Researcher: What is the target?

Modeller: A UspA-like universal stress protein from Natronococcus. The site spans an exposed strand edge and neighbouring helices and loops. All structures and outcomes here are computed, not measured.

Researcher: The target sequence is: MNERLLVPINDSDPARAALEDATELFDPGEIVLLHVLEMDELTHGAAGAAAGSLRDEREEEAEELFEDARQRIGDEVSVETILKTGQPSTVIVEAADSGDIDHIVMGSHGRSGISGLLVGSVAKNVIESSPVSVTISRP

The starting minibinder is: QSKREAYRAALDSPEYRELLRRGRGPLPEEASEEDVALVRRFAARLPGSAYLAVLRKSEEGKGAFAFIQRIAELVEERERRQ

Co-folded model of the target and the binder:
């Protein structure tokens, strides 16, 4: 059965590892790419016209992330993209809950050795609240 | 043989079954040599960049994940003391 995977992405090595794992460890029929704009980044922007310019820049960066990811995935997999604002773990869990998602594949930073199996807070919160199975990738 | 097959085999491994069993019990207060070895053997089965918090069933998978995290925390704390 073809799986529908949720893959949170950003411009980081763990996120790139997760995308690679999504294509190599699963046989997905569909990948839903999710990028989360955090409130801190938006509230540090200025008000008015300056805030609009920062939002536009973030959206352009997200479009570049989605395009790069589509190229890595290739043509045989259906790709959907979602851009959302909010707290990352909350947005990720909500997307999994509402989108017919079978599995979340996401990155987390880690160090070598056993202590490198510790996941970051976003990943921990997703695992604890997720309605579906979660795979964690590290570079 | 592919990374997909290795990933699936890890989830069917004796190590993962033991992690599921340990996850149903109380979390350890110390990282025994046996528990550390168990976690190492499971991690070694995972292909490439993946390492695992897979929820095969909501509660069983969360238990195994919690056990792994607890052992990793205890080892990190021990190393920091040195």

Mutations are in the binder, and their contact partners belong to the target. Each trial builds on the parent, the best design so far.

First come S49N and Y51F. Loop residue Ser49 hydrogen-bonds to Asp21 and Arg138's backbone; strand residue Tyr51 lies against Leu117, Val119 and Ile136. Would predicted binding be unaffected?

Modeller: No, it would rise, so both carry forward. Asn49 keeps those bonds and adds bonds to Glu20 and Ala17's backbone, while Phe51 preserves tyrosine's contacts. The amide probably suits this polar patch, though neither mutation is isolated.

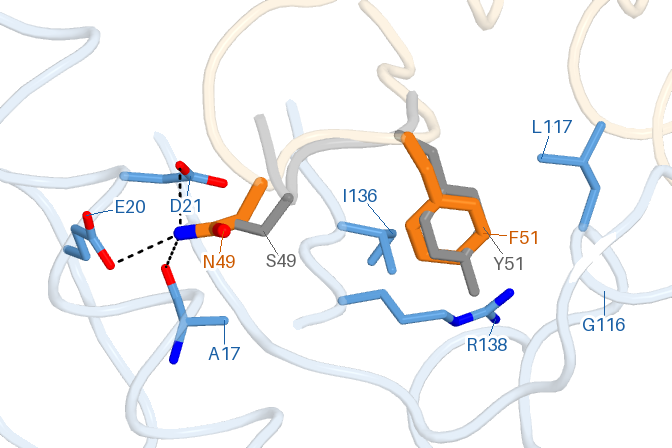
S49N and Y51F near target Ala17, Glu20, Asp21, Leu117 and Ile136, with old side chains gray, new ones orange and target residues blue. Throughout, dashed lines are the polar contacts of just the one model drawn; the discussion ignores those that don't recur across predictions.

Researcher: Next are V39T and R56E. Val39, in helix 3, touches Ile114; loop residue Arg56 contacts Pro131, Val132 and Ser133. True or false: predicted binding changes very little.

Modeller: False; it deteriorates, and the parent stays. Thr39 still meets Ile114, but Glu56 only grazes Ser133. Arginine's longer chain may cover that loop better.

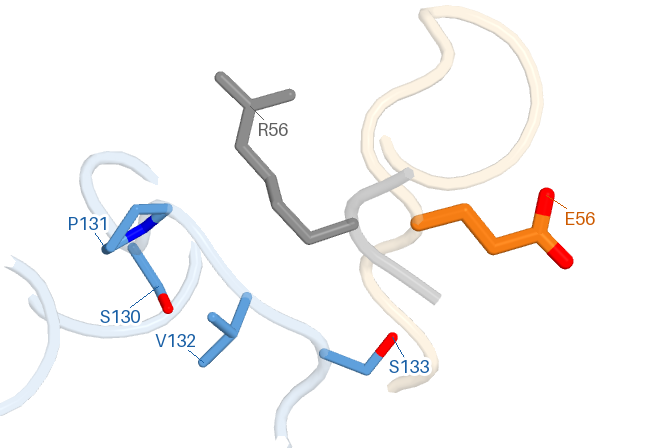
R56E beside target Pro131, Val132 and Ser133.

Researcher: Now F51I and K62R. Phe51 sits among Leu117, Val119 and Ile136; Lys62, in helix 4, bonds to Glu128's backbone. Which way does predicted binding move?

Modeller: Upward, making this the parent. Ile51 gives up Val119 and Ser137 but keeps Leu117, Ile136 and Arg138. Arg62 retains the bond and also rests against Glu128. Isoleucine's preference for strands or arginine's broader contact could explain it.

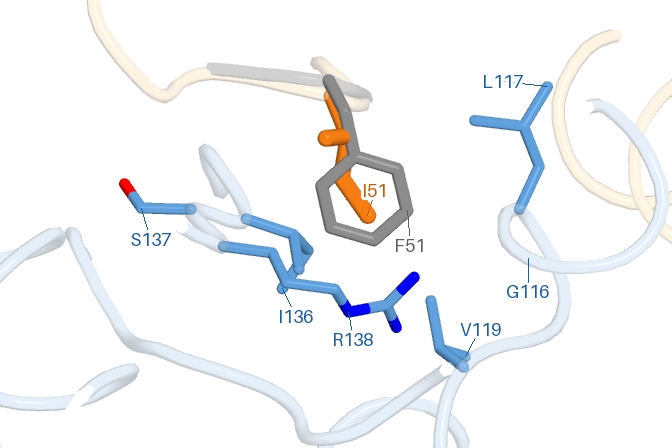
F51I among target Leu117, Val119 and Ile136.

Researcher: Take L52E and A72G. Leu52 pairs its backbone with Ile136; Ala72, in helix 4, touches Ile114, Leu117 and Leu118. Do they reduce predicted affinity?

Modeller: Yes, it seems to fall sharply. Glu52 loses the strand pairing, and Gly72 just brushes Leu118. A charge probably sits badly beside hydrophobic residues, while glycine removes packing and tends to loosen helices.

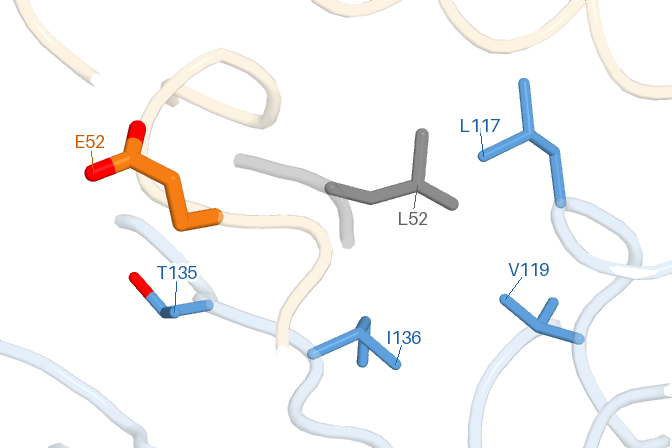
L52E near target Leu117, Val119 and Ile136.

Researcher: Consider Y7F, A66R and E73R. Tyr7, in helix 1, contacts Leu25 and Phe26 and bonds to His103 and Thr135. In helix 4, Ala66 has no lasting partner and Glu73 touches Leu118. Would predicted binding be unaffected?

Modeller: No, it would rise, and all three join the parent. Phe7 loses the hydrogen bonds but rests on Leu25, Phe26 and Thr135. Arg73 keeps Leu118, and Arg66 forms a salt bridge with Glu128. That charge pairing is a plausible contributor.

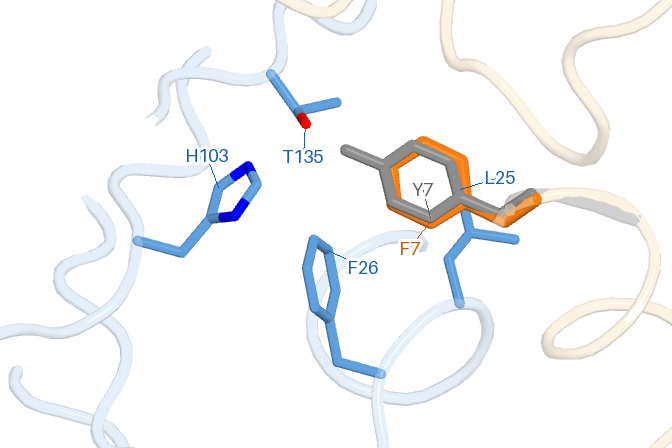
Y7F beside target Leu25, Phe26, His103 and Thr135.

Researcher: Next, A50G and E76R. Ala50's loop backbone bonds to Asp21; Glu76, in helix 4, forms a salt bridge with Arg111. True or false: predicted binding hardly changes.

Modeller: False; it deteriorates, so we keep the parent. Gly50 bonds to Arg138's backbone instead. Arg76 still touches Ser115 and Leu118, but the bridge is gone. Lost charge pairing or a floppier loop may be responsible.

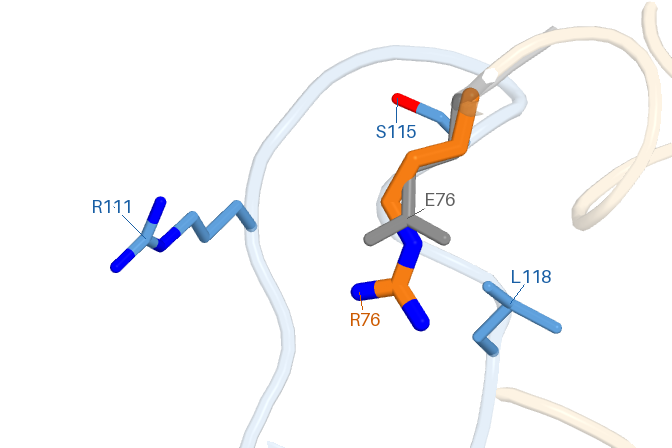
E76R near target Arg111, Ser115 and Leu118.

Researcher: Now V54N, R56I and R66N. Strand residue Val54 touches Ile127 and pairs with Val134, Arg56's backbone bonds to Ser133, and Arg66 bridges to Glu128. Where do they push predicted binding?

Modeller: Steeply downward. Asn54 trades its contacts for a bond to Ser133, while Ile56 and Asn66 find no stable partners. Fraying strand pairing and the missing salt bridge probably both matter.

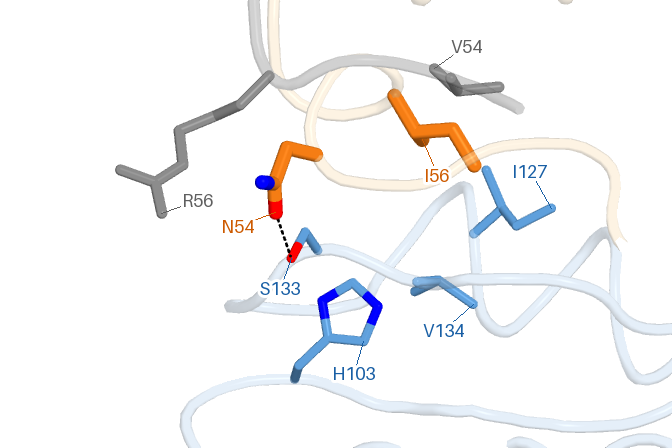
V54N and R56I near target Ile127, Ser133 and Val134, with the old binder overlaid on the new pose.

Researcher: Take R8N and A50M. Arg8, in helix 1, has no consistent partner; Ala50's backbone bonds to Asp21. Does predicted affinity decrease?

Modeller: Yes, greatly. Asn8 also stays clear of the target. Met50 reaches Leu25 and Thr135 but loses the Asp21 bond. Its bulk may displace the loop, although Asn8 could weaken the helix.

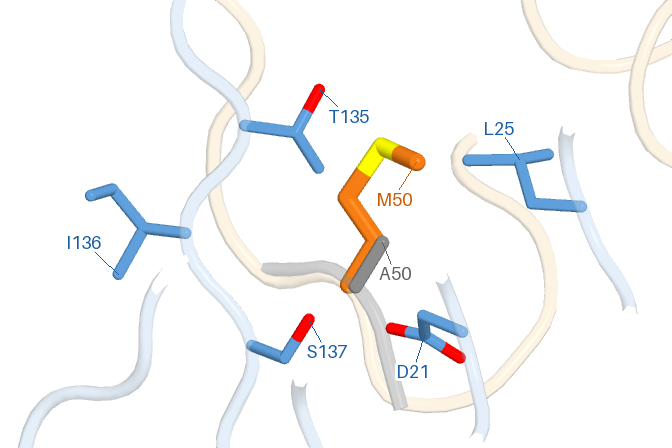
A50M near target Asp21, Leu25 and Thr135.

Researcher: Consider R4Y and F7M in helix 1. Arg4 lies along Leu25, Phe26 and Asp27, bonding to Phe26's backbone; Phe7 covers Leu25, Phe26 and Thr135. Would predicted binding hold steady?

Modeller: No, it would drop a long way. Tyr4 loses Asp27 and the bond, and Met7 keeps only Phe26. This patch seems to suit a positive charge beside a flat ring.

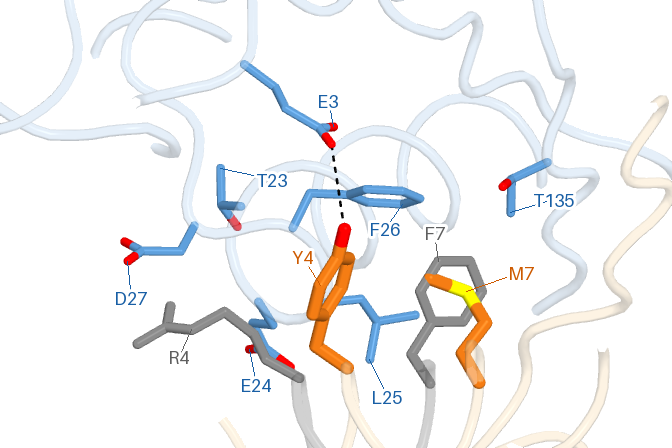
R4Y and F7M beside target Leu25, Phe26, Asp27 and Thr135.

Researcher: Next, N49M, R66Y and E79R. Asn49 bonds to Ala17, Glu20, Asp21 and Arg138; Arg66 pairs with Glu128; Glu79, late in the binder, bonds to Ser115. True or false: predicted binding changes little.

Modeller: False; it deteriorates badly. Met49 merely touches Arg138, Tyr66 meets Glu128 without a salt bridge, and Arg79 approaches the equally positive Arg111. Each plausibly spoils a polar match.

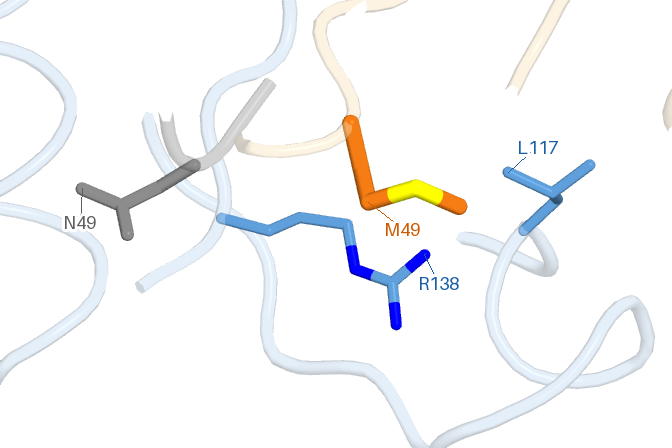
N49M near target Leu117 and Arg138, with the old binder overlaid on the new pose.

Researcher: Now F7N and R73Y. Phe7 covers Leu25, Phe26 and Thr135, and Arg73 leans on Leu118. Which way does predicted binding go?

Modeller: Far downward. Asn7 makes no lasting contact, and Tyr73 scarcely reaches Leu118. Asparagine is probably too short and polar to replace the ring.

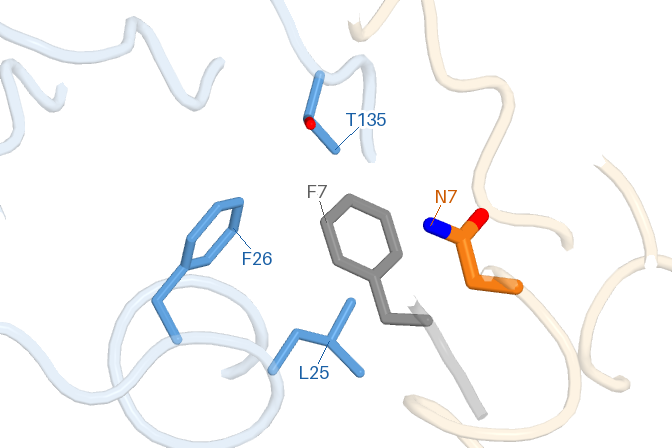
F7N near target Leu25, Phe26 and Thr135.

Researcher: Take A50K, V54Y and F65H. Ala50 bonds to Asp21, Val54 touches Ile127 and Val134, and Phe65, in helix 4, contacts Val119, Lys124 and Ile127. Do they lower predicted affinity?

Modeller: Yes, severely. The binder cannot be placed reliably, so its new contacts are unknown. Crowding at 50 and 54, or polarity at 65, are only guesses.

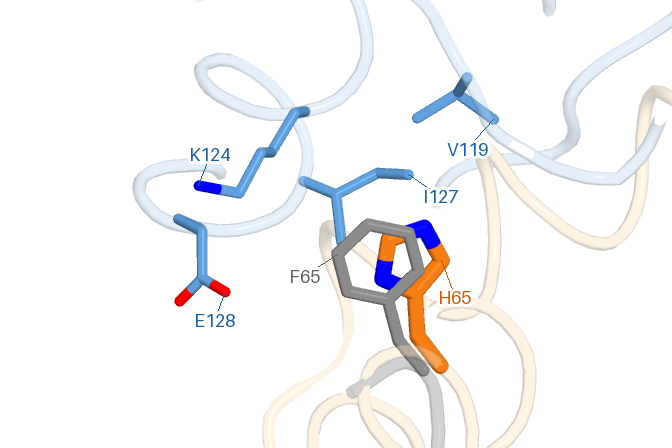
F65H near target Val119, Lys124 and Ile127, with the variant overlaid on the parent's pose.

Researcher: Consider V36I, I51F and R66E. Val36, in helix 3, grazes Ile114; Ile51 contacts Leu117, Ile136 and Arg138; Arg66 pairs with Glu128. Would predicted binding be unaffected?

Modeller: No, it would drop steeply. Ile36 remains marginal, Phe51 regains Val119 and Ser137, and Glu66 has no partner. Since an earlier parent carried Phe51, the likelier cause is reversing the charge facing Glu128.

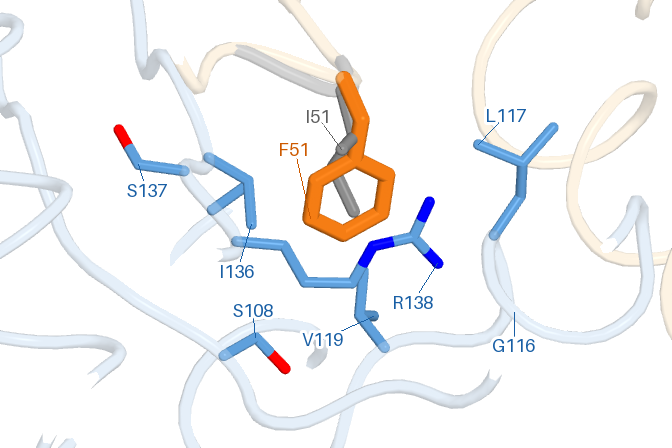
I51F among target Leu117, Val119, Ile136 and Ser137.

Researcher: Next, N49V and R73K. Asn49 holds its hydrogen-bond network around Asp21, and Arg73 touches Leu118. True or false: predicted binding changes very little.

Modeller: False; it is far weaker. Lys73 keeps Leu118, but Val49 touches only Pro139, and binder residues 50 and 51 lose backbone bonds. Like methionine, valine has no polar side chain, which probably unsettles the loop and adjoining strand.

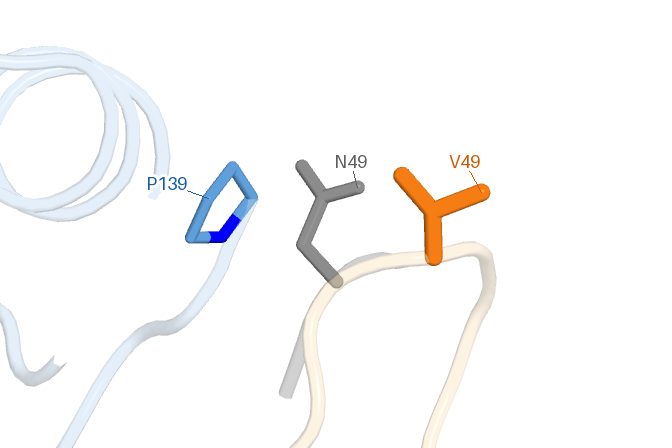
N49V near target Pro139, with the old binder overlaid on the new pose.

Researcher: Now L52I and F65L. Leu52 pairs with Ile136; Phe65 spans Val119, Lys124 and Ile127. Where do they push predicted binding?

Modeller: Sharply downward. Ile52 preserves its contacts, whereas Leu65 keeps only Ile127. Leucine may be too small to replace the ring, though an effect of Ile52 on the fold remains possible.

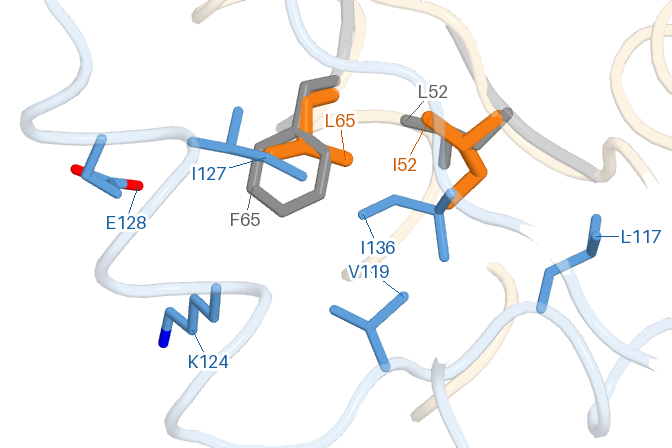
L52I and F65L near target Val119, Lys124, Ile127 and Ile136.

Researcher: Take A50L, A53Y and E79N. Ala50 bonds to Asp21, strand residue Ala53 skims Val134 and Thr135, and Glu79 bonds to Ser115. Does predicted affinity decrease?

Modeller: Yes, substantially. Leu50 loses its bond, Tyr53 gains nothing, and Asn79 lets go of Ser115. Bulk at 50 again looks unhelpful, but it never changes alone.

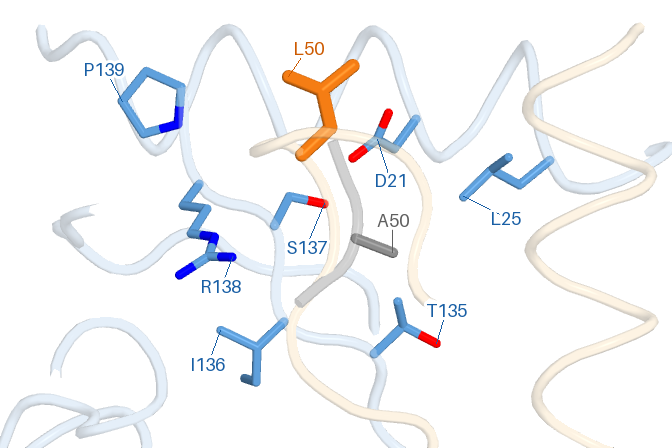
A50L near target Asp21, Ile136 and Ser137.

Researcher: Consider R4K and F7Y. Arg4 contacts Leu25 through Asp27 and bonds to Phe26's backbone; Phe7 covers Leu25, Phe26 and Thr135. Would predicted binding be unaffected?

Modeller: Yes, essentially, and the parent stays. Lys4 swaps the backbone bond for a salt bridge with Asp27, and Tyr7 restores bonds to His103 and Thr135. Keeping both charge and ring seems sufficient.

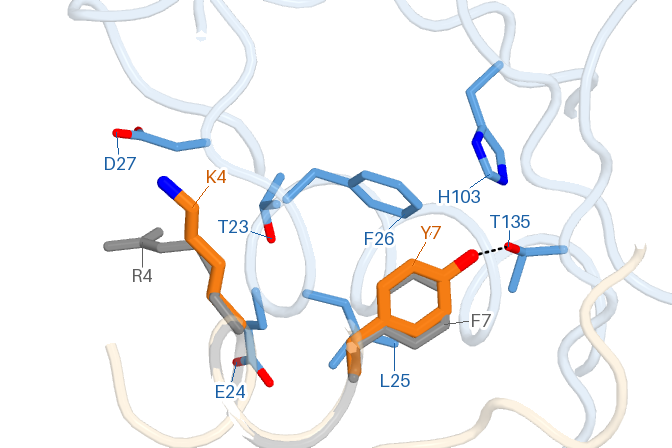
R4K and F7Y near target Phe26, Asp27, His103 and Thr135.

Researcher: Which design is best overall?

Modeller: The fifth trial's, carrying Y7F, S49N, Y51I, K62R, A66R and E73R. It is predicted to bind far better than the start, with a confidently modelled interface.

Its sequence is: QSKREAFRAALDSPEYRELLRRGRGPLPEEASEEDVALVRRFAARLPGNAILAVLRKSEEGRGAFRFIQRIARLVEERERRQ

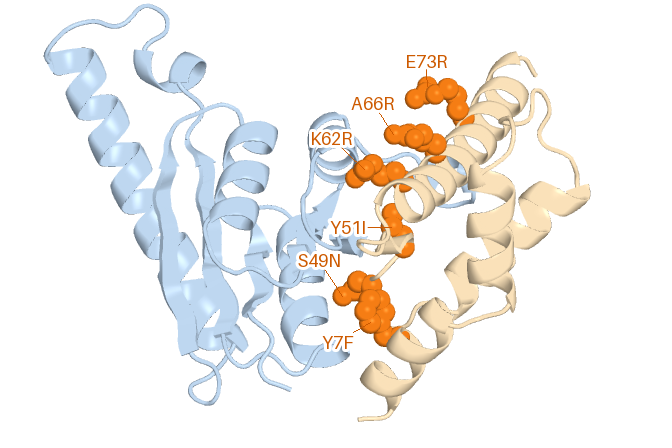
The final complex, with the target pale blue, the binder pale orange and side chains that differ from the start as orange spheres.

Researcher: What does this target want from a binder?

Modeller: The predictions favor a strand with hydrophobic residues at binder positions 51, 52 and 54, paired with target Val134 and Ile136. Just before it, they favor Asn49 bonding around target Asp21, and alanine at 50.

Helix 1 does best with a positive residue at 4 and an aromatic ring at 7, facing target Leu25 to Asp27. In helix 4, Phe65 and Ala72 cover the target's hydrophobic patch, while Arg62 and Arg66 face Glu128 and Glu76 faces Arg111.

Most mutations come in groups, so individual credit is uncertain. Still, the predictions argue against hydrophobic residues at 49, bulk or glycine at 50, polar residues at 52 or 54, removing the rings at 7 or 65, and placing like charges opposite target Glu128 or Arg111.